# Side-chain swaps in a nanobody against an OsmC family protein

The target was an OsmC family protein from Erysipelothrix.

Target sequence, possibly a single domain: MTSIYKTTAINETTVPNQTRIEDGLALAMTPPLDEQEGSNPEQLLAMSWATCLNATSQALLKARKLEHHSRVRVEVDLHKEANGVGYYFSAYAYLAVEGLSLEESERLVRQAHERCPVSKLIHGNEHVDVFVEAY

Starting nanobody, numbered sequentially rather than by an antibody scheme: QVQLVESGGGLVQAGGSLRLSCAASGITSSIRVLGWYRQAPGKERELVAGINTPGGSTYYADSVKGRFTISRDNAKNTVYLQMNSLKPEDTAVYYCAARLRGSLDWDYWGQGTQVTVSS

Co-folded model of the target and the binder:
Amino acid sequence: MTSIYKTTAINETTVPNQTRIEDGLALAMTPPLDEQEGSNPEQLLAMSWATCLNATSQALLKARKLEHHSRVRVEVDLHKEANGVGYYFSAYAYLAVEGLSLEESERLVRQAHERCPVSKLIHGNEHVDVFVEAY
Amino acid sequence: QVQLVESGGGLVQAGGSLRLSCAASGITSSIRVLGWYRQAPGKERELVAGINTPGGSTYYADSVKGRFTISRDNAKNTVYLQMNSLKPEDTAVYYCAARLRGSLDWDYWGQGTQVTVSS
Repeated sequence: MTSIYKTTAINETTVPNQTRIEDGLALAMTPPLDEQEGSNPEQLLAMSWATCLNATSQALLKARKLEHHSRVRVEVDLHKEANGVGYYFSAYAYLAVEGLSLEESERLVRQAHERCPVSKLIHGNEHVDVFVEAY
Repeated sequence: QVQLVESGGGLVQAGGSLRLSCAASGITSSIRVLGWYRQAPGKERELVAGINTPGGSTYYADSVKGRFTISRDNAKNTVYLQMNSLKPEDTAVYYCAARLRGSLDWDYWGQGTQVTVSS
């Protein structure tokens, strides 16, 4: 097993309200319902998947020698468990491809989800799926 | 297991309107996309409209955009295709299809309903 890239994120109570990449980017963290500026796990997950899935979609388009603009929109929702104890996320990604036929867009989003590394980590979760939408 | 039953097809004059219905039954909670396909004689099947069950967003083929509207009644587990300004080239068998959570393809299909548009 060969790693070609590795990154490490740190969140620790002795550095409050911050998550950072080791020797890299540091971001302020604020709970999602707080009014202060900052990110949260929901936003970080949405940004991660939107970035990865759109990049995968573009790689697939290039492999087919197609040039189309694309957008991935990711909704991450925080839900309360039905029994009232605990929380869980849902994450839904919506791919839009300008000028691509409806049939080809449906095929593309499913192929991108199959190949996207973030998708592979979350695959099989009942609260995760991918869709198409209008550009 | 899911069962899909289409209805509402028929003969209509060009410029007319028709509403197709697709009733879903069985274990429907895992359905993530409901769509309408059509197939004209001698042609390949074409996806014309879809609706995503989370959030209810819709999408359409360019050939029907502005004329067809897909909608869903969650209480009845029924999806509709309102077809306005019908043209002879809309003549086809229309099929309802459902994609389940996490699937790479359409999992269930109805048996189809004929739509014939005369000039």

All structures and changes in binding described here are computed predictions, and none was checked by experiment.

## 1. Y59→W

The first candidate swapped Y59, in the nanobody's CDR2, for tryptophan. The tyrosine lay against the target's L102 and V132 and hydrogen-bonded to its E106.

The modelled interface deteriorated, so the starting design remained the running best. W59 touched the same target residues but made no hydrogen bond. The larger ring may have been an awkward fit beside the target's helix.

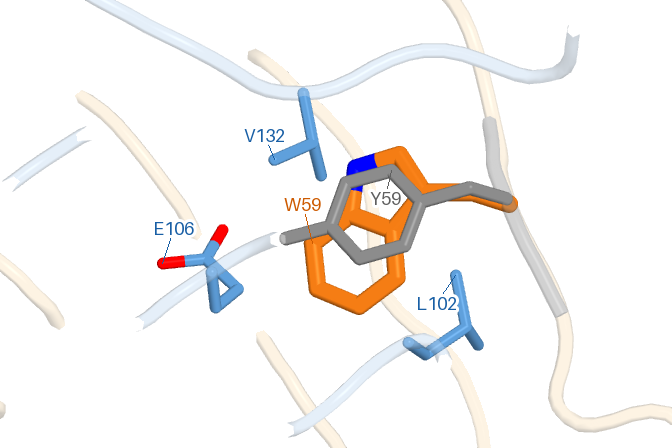
Y59→W near target L102, E106 and V132, with the old side chain in gray, the new one in orange and target residues in blue. Only one of the repeated predictions is pictured each time, with dashes for its possible hydrogen bonds; the discussion ignores those that don't recur across predictions.

## 2. N52→D

N52, also in CDR2, rested on the target's F131 and hydrogen-bonded to the backbone of V132, both in a strand. This candidate made it aspartate.

The modelled interface deteriorated sharply, and no reliable binding arrangement emerged. Aspartate has nearly the shape of asparagine, but it is charged and its side chain cannot donate a hydrogen bond. Either difference could matter next to an aromatic ring and a strand's backbone.

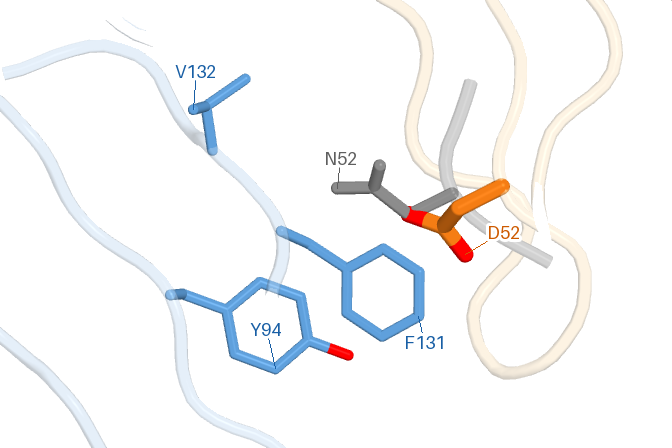
N52→D beside target Y94, F131 and V132.

## 3. R32→Y

In CDR1, R32 gave way to tyrosine. The arginine leaned on the target's Y92, D129 and F131, formed a salt bridge with D129 and hydrogen-bonded to the backbone of E126.

A large deterioration of the modelled interface followed, leaving the nanobody's placement uncertain. Tyrosine can pack against aromatic rings, but it probably could not replace arginine's combination of reach and positive charge.

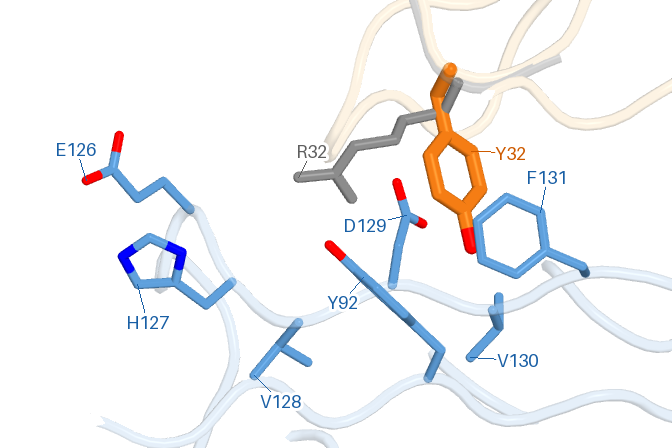
R32→Y overlaid on the earlier design's pose, with target Y92 and E126 through F131.

## 4. V33→W

The neighboring CDR1 residue, V33, made a nonpolar contact with the target's F131. Here it became tryptophan.

The modelled interface deteriorated badly, with no trustworthy docked structure. The nanobody's R32, N52 and P54 already clustered around F131, so there may have been too little room for such a large ring.

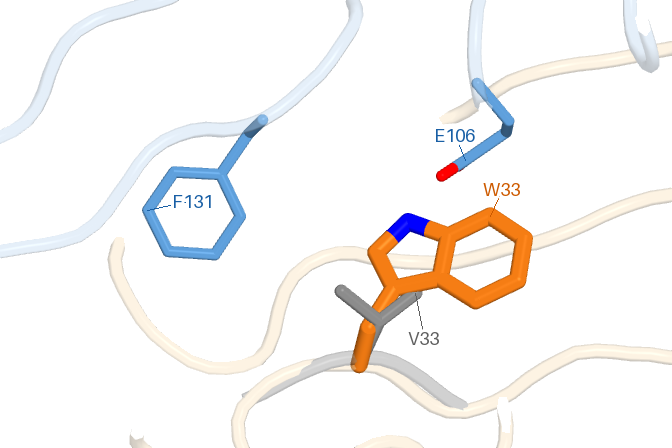
V33→W overlaid on the earlier design's pose, with target E106 and F131.

## 5. Y59→H

This candidate put histidine in place of the nanobody's Y59, the residue that covered target L102 and V132 and hydrogen-bonded to E106.

Again the modelled interface deteriorated steeply, and the complex could not be predicted with confidence. A polar ring might sit poorly against leucine and valine, but the contacts do not explain the size of the drop.

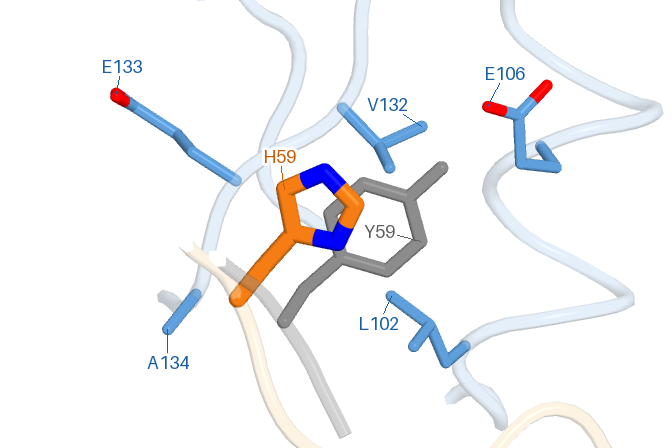
Y59→H with target L102, E106, V132, E133 and A134.

## 6. N52→D, P54→G and Y59→Q

These swaps all fell in CDR2. N52 had engaged the target's F131 and the V132 backbone, P54 had nestled against Y92 and F131, and Y59 had contacted L102, E106 and V132.

Together they made the modelled interface deteriorate heavily, and no dependable pose was found. N52→D had done as much alone, so the result says little about the other swaps, even though glycine removes both proline's packing surface and its rigidity.

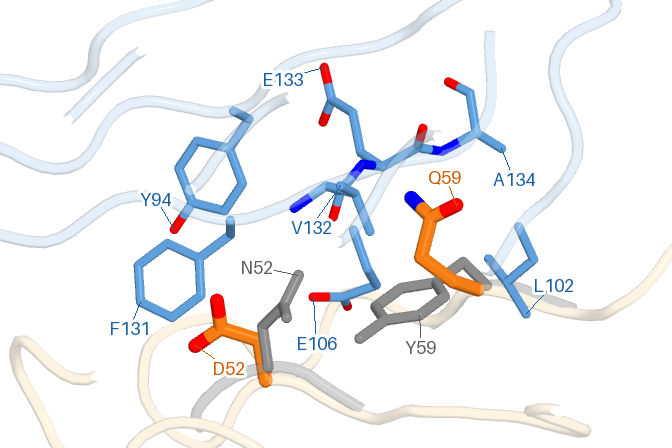
Y59→Q and N52→D overlaid on the earlier design's pose, with target Y94, L102, E106 and F131 through A134.

## 7. R32→M, Y59→W and R99→K

This candidate changed a residue in each CDR. R32 and R99 both formed salt bridges with the target's D129 and hydrogen-bonded to its backbone, at E126 and V130 respectively. Y59 lay over target L102 and V132, bonded to E106.

The modelled interface deteriorated severely, and the binding geometry was left unresolved. Y59→W alone had cost less, which suggests that the arginine swaps added to the damage. Methionine has no charge, and lysine lacks arginine's broad hydrogen-bonding head, but their effects could not be separated.

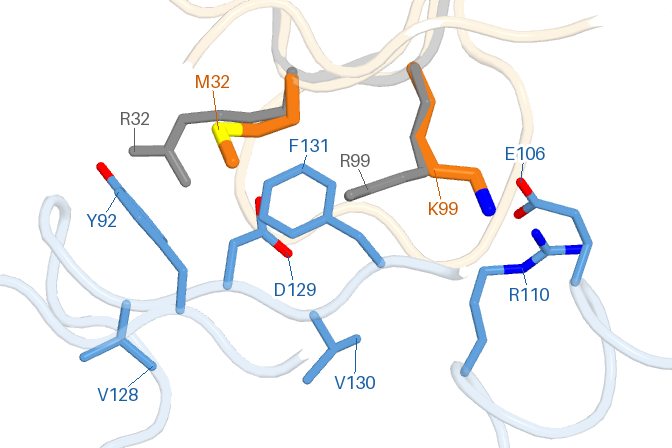
R32→M and R99→K overlaid on the earlier design's pose, with target Y92, E106, R110 and V128 through F131.

## 8. Y59→G

Glycine replaced the nanobody's Y59, removing the side chain that met target L102 and V132 and hydrogen-bonded to E106.

The modelled interface improved, and this candidate became the running best. G59 only grazed L102, while the nanobody's framework residue L47 gained a contact with target E103. Removing the ring may have let the framework settle against the helix, although the contacts explain the gain only in part. Tyrosine's hydrogen bond was evidently dispensable, so its loss alone would not account for the tryptophan and histidine results.

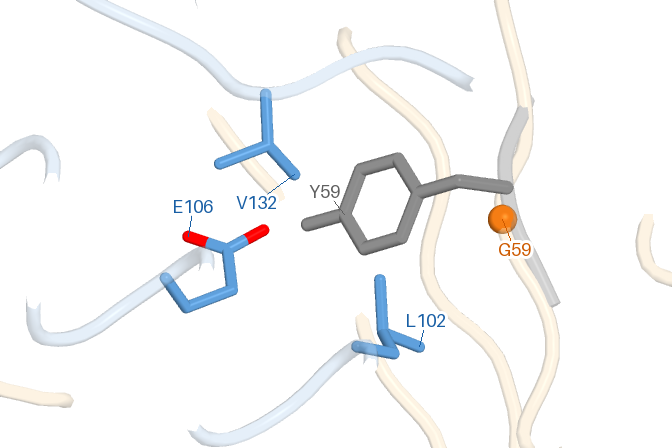
Y59→G with target L102, E106 and V132.

## 9. N52→L, R101→K and L104→I

On the G59 background, one CDR2 swap came with two in CDR3. N52 had contacted the target's F131 and V132 backbone. R101 had lain along target E126 and formed a salt bridge with it, and L104 had hydrogen-bonded through its backbone to R110.

The modelled interface deteriorated greatly, and no convincing complex formed. The CDR3 swaps were chemically conservative, whereas leucine at 52 could not make asparagine's side-chain hydrogen bond. That makes N52→L a plausible contributor, but it was not tested alone.

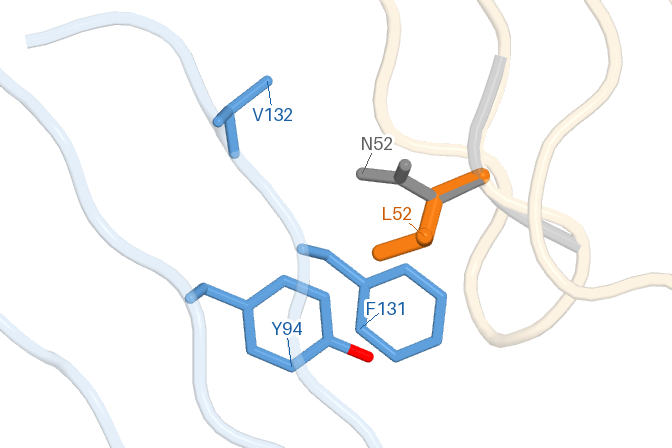
N52→L overlaid on the earlier design's pose, with target Y94, F131 and V132.

## 10. N52→E, G59→Y and L100→D

This candidate restored tyrosine at 59 and introduced acidic residues at 52 in CDR2 and 100 in CDR3. N52 had sat against the target's F131 and V132, G59 had brushed L102, and L100 had lightly touched D129.

The result was a major deterioration of the modelled interface, without a credible pose. The new negative charges may have been unwelcome near the target's acidic E126 and D129, and the returning tyrosine reversed an earlier gain. No single swap could be blamed.

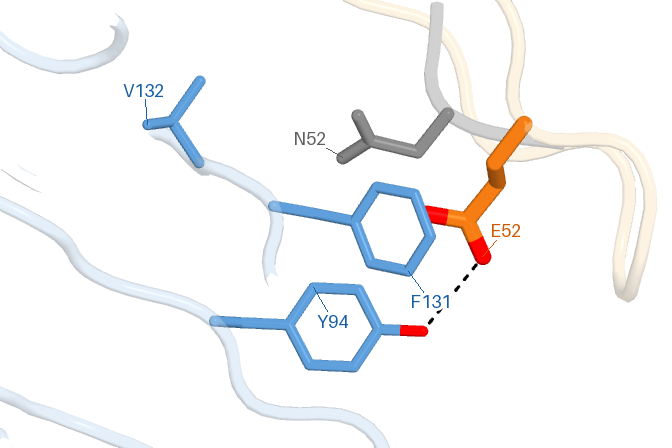
N52→E beside target Y94, F131 and V132.

## 11. G50→L, R101→M and L104→F

G50, in CDR2, made only glancing contact with the target's L102. In CDR3, R101 formed its salt bridge with target E126, and L104 made its backbone hydrogen bond to R110. They became leucine, methionine and phenylalanine, respectively.

The modelled interface improved, and all three swaps joined G59 in the new running best. L50 packed against target L102, E106 and V132, the patch that Y59 had once covered. M101 still lay along E126, without the salt bridge. F104 kept the backbone bond to R110 and added contacts with H113, E114 and H123.

Elsewhere, the nanobody's L47 and W106 gained contacts with target E106, and the backbone of its G102 hydrogen-bonded to H123. Its R99 also no longer sat close to the like-charged target R110. Fuller packing on both sides of the strand site probably helped, but the credit belongs to the swaps as a set.

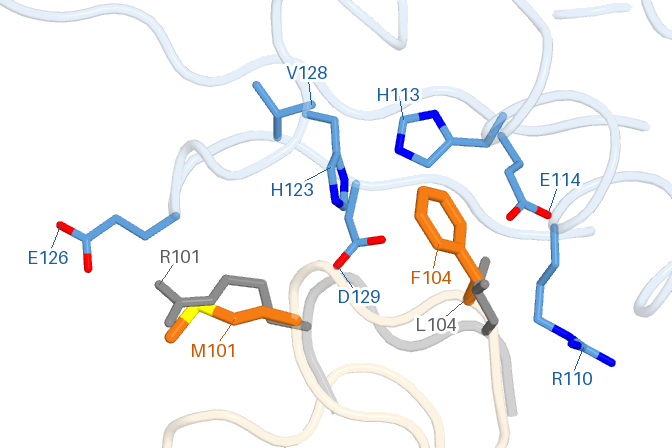
L104→F and R101→M with target R110, H113, E114, H123, E126, V128 and D129.

## 12. N52→M

In the new running best, CDR2's N52 still touched the target's F131 and hydrogen-bonded to the V132 backbone. This candidate tried methionine.

The modelled interface deteriorated. M52 stayed on F131 but lost the hydrogen bond. The nanobody's R32 also lost contact with F131, and its G102 lost a backbone bond to D129. Together with the aspartate result, this suggests that a small, neutral amide helped hold the loops in register with the target's strand.

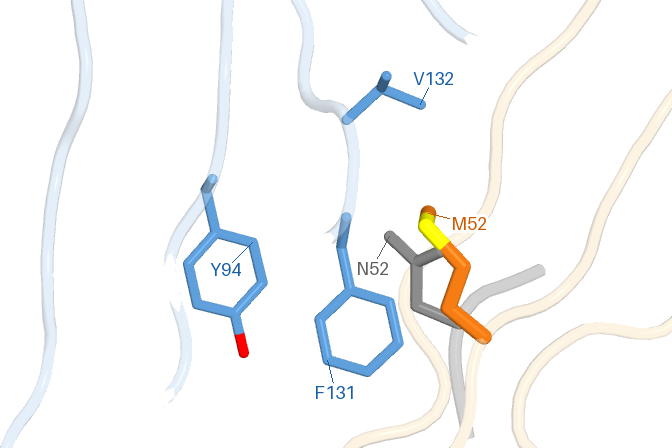
N52→M beside target Y94, F131 and V132.

## 13. N52→F, R99→D and M101→H

Here N52, the partner of target F131 and V132, became phenylalanine. R99, which paired with target D129 and bonded to the V130 backbone, became aspartate. M101, which lay along target E126, became histidine.

The modelled interface deteriorated drastically, and the nanobody could not be placed reliably. Reversing the charge at 99 would turn attraction to D129 into repulsion, and phenylalanine would remove the hydrogen bond at 52. Both are reasonable suspects, though neither was isolated.

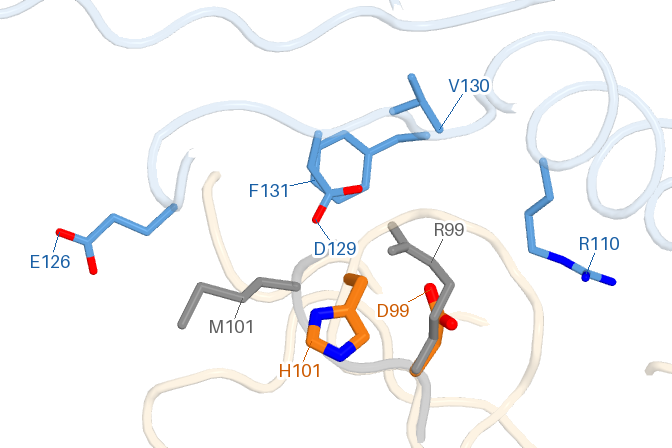
M101→H and R99→D overlaid on the earlier design's pose, with target R110, E126, D129, V130 and F131.

## 14. D105→G

D105, in CDR3, had only a marginal contact with the target's R110. It was swapped for glycine.

The modelled interface was essentially unchanged, and the running best kept its aspartate. G105 still skimmed R110, while the nanobody's G102 lost its backbone bond to target H123. Despite their opposite charges, D105 and R110 apparently contributed little as a pair.

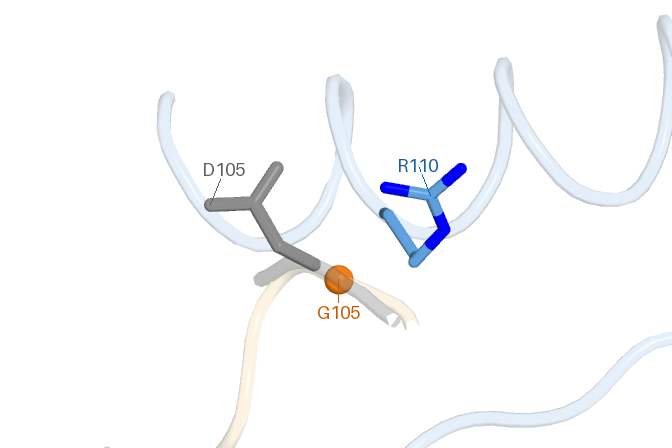
D105→G next to target R110.

## 15. R32→P

Proline replaced R32 in CDR1. The arginine had packed against the target's Y92, D129 and F131, with a salt bridge to D129 and a hydrogen bond to the E126 backbone.

This time the modelled interface deteriorated, and the swap was dropped. P32 kept only the F131 contact, while the nanobody's M101 picked up a contact with D129. As with tyrosine, a side chain without arginine's reach and charge seemed unable to do the same job.

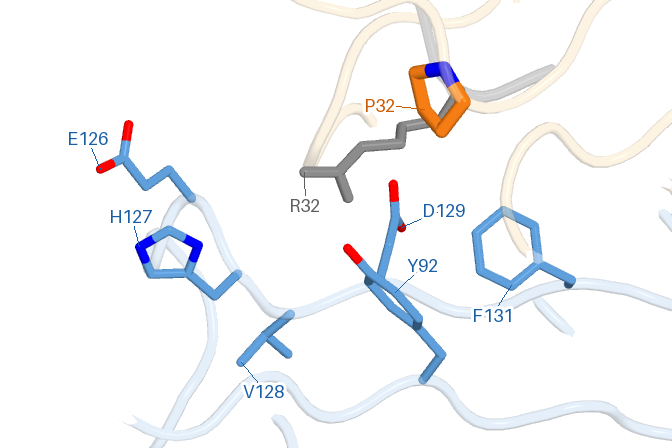
R32→P with target Y92, E126, H127, V128, D129 and F131.

## 16. G102→S

The nanobody's G102, in CDR3, hydrogen-bonded through its backbone to the target's H123 and D129. This candidate made it serine.

The modelled interface held about steady, so glycine stayed. S102 kept the bond to D129 but not the one to H123. That bond had also vanished at little cost with D105→G, suggesting that it was a minor contributor.

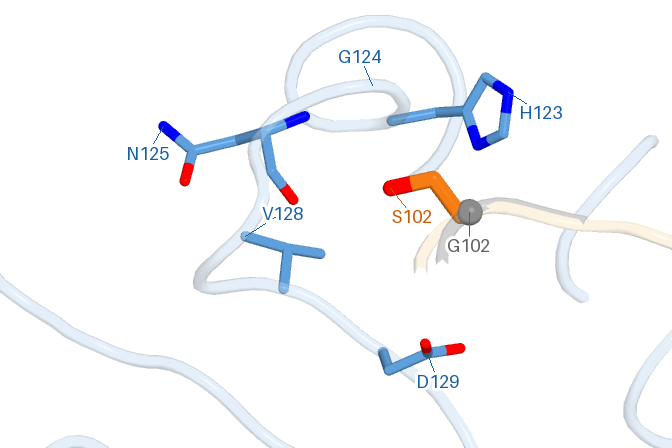
G102→S with target H123, G124, N125, V128 and D129.

## The best design and what the target wants

The best design overall was candidate 11, carrying G50→L, Y59→G, R101→M and L104→F. Its modelled interface was greatly improved over the start, although the prediction was only moderately confident.

Final sequence: QVQLVESGGGLVQAGGSLRLSCAASGITSSIRVLGWYRQAPGKERELVALINTPGGSTGYADSVKGRFTISRDNAKNTVYLQMNSLKPEDTAVYYCAARLMGSFDWDYWGQGTQVTVSS

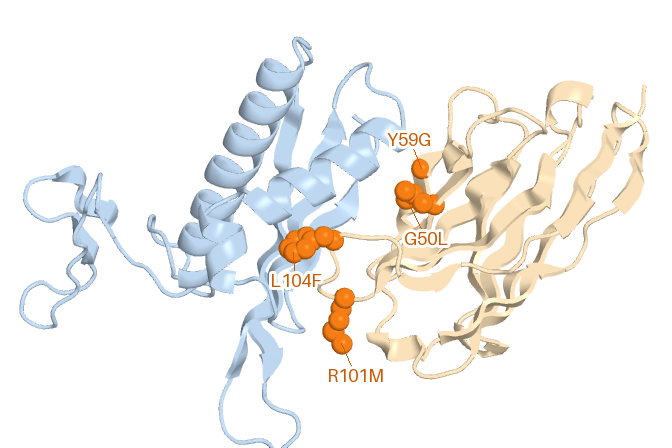
The final complex, with the target in pale blue, the nanobody in pale orange and the side chains that differ from the start as orange spheres.

The predictions favor a binder anchored on the target's strand from D129 to V132. Arginines at nanobody positions 32 and 99 pair with D129 and bond to the nearby backbone, while a small neutral amide at 52 bonds to the backbone of V132. Compact nonpolar residues at 33 and 54 pack around F131. Support is strongest for R32, V33 and N52, which were each swapped alone.

Around that anchor, the predictions favor nonpolar packing. Leucines at nanobody positions 47 and 50 cover target L102 and E106, with glycine at 59 and W106 also meeting E106. Methionine at 101 lies along target E126, and phenylalanine at 104 meets H113, E114 and H123, though the gains at 50, 101 and 104 were seen only together. Positions 102 and 105 tolerated the small replacements tried.

The predictions argue against a bulky ring at 33, tryptophan or histidine at 59, and replacing R32 or N52. Adding negative charge near the target's D129 also looks risky, though it was tried there only alongside other swaps.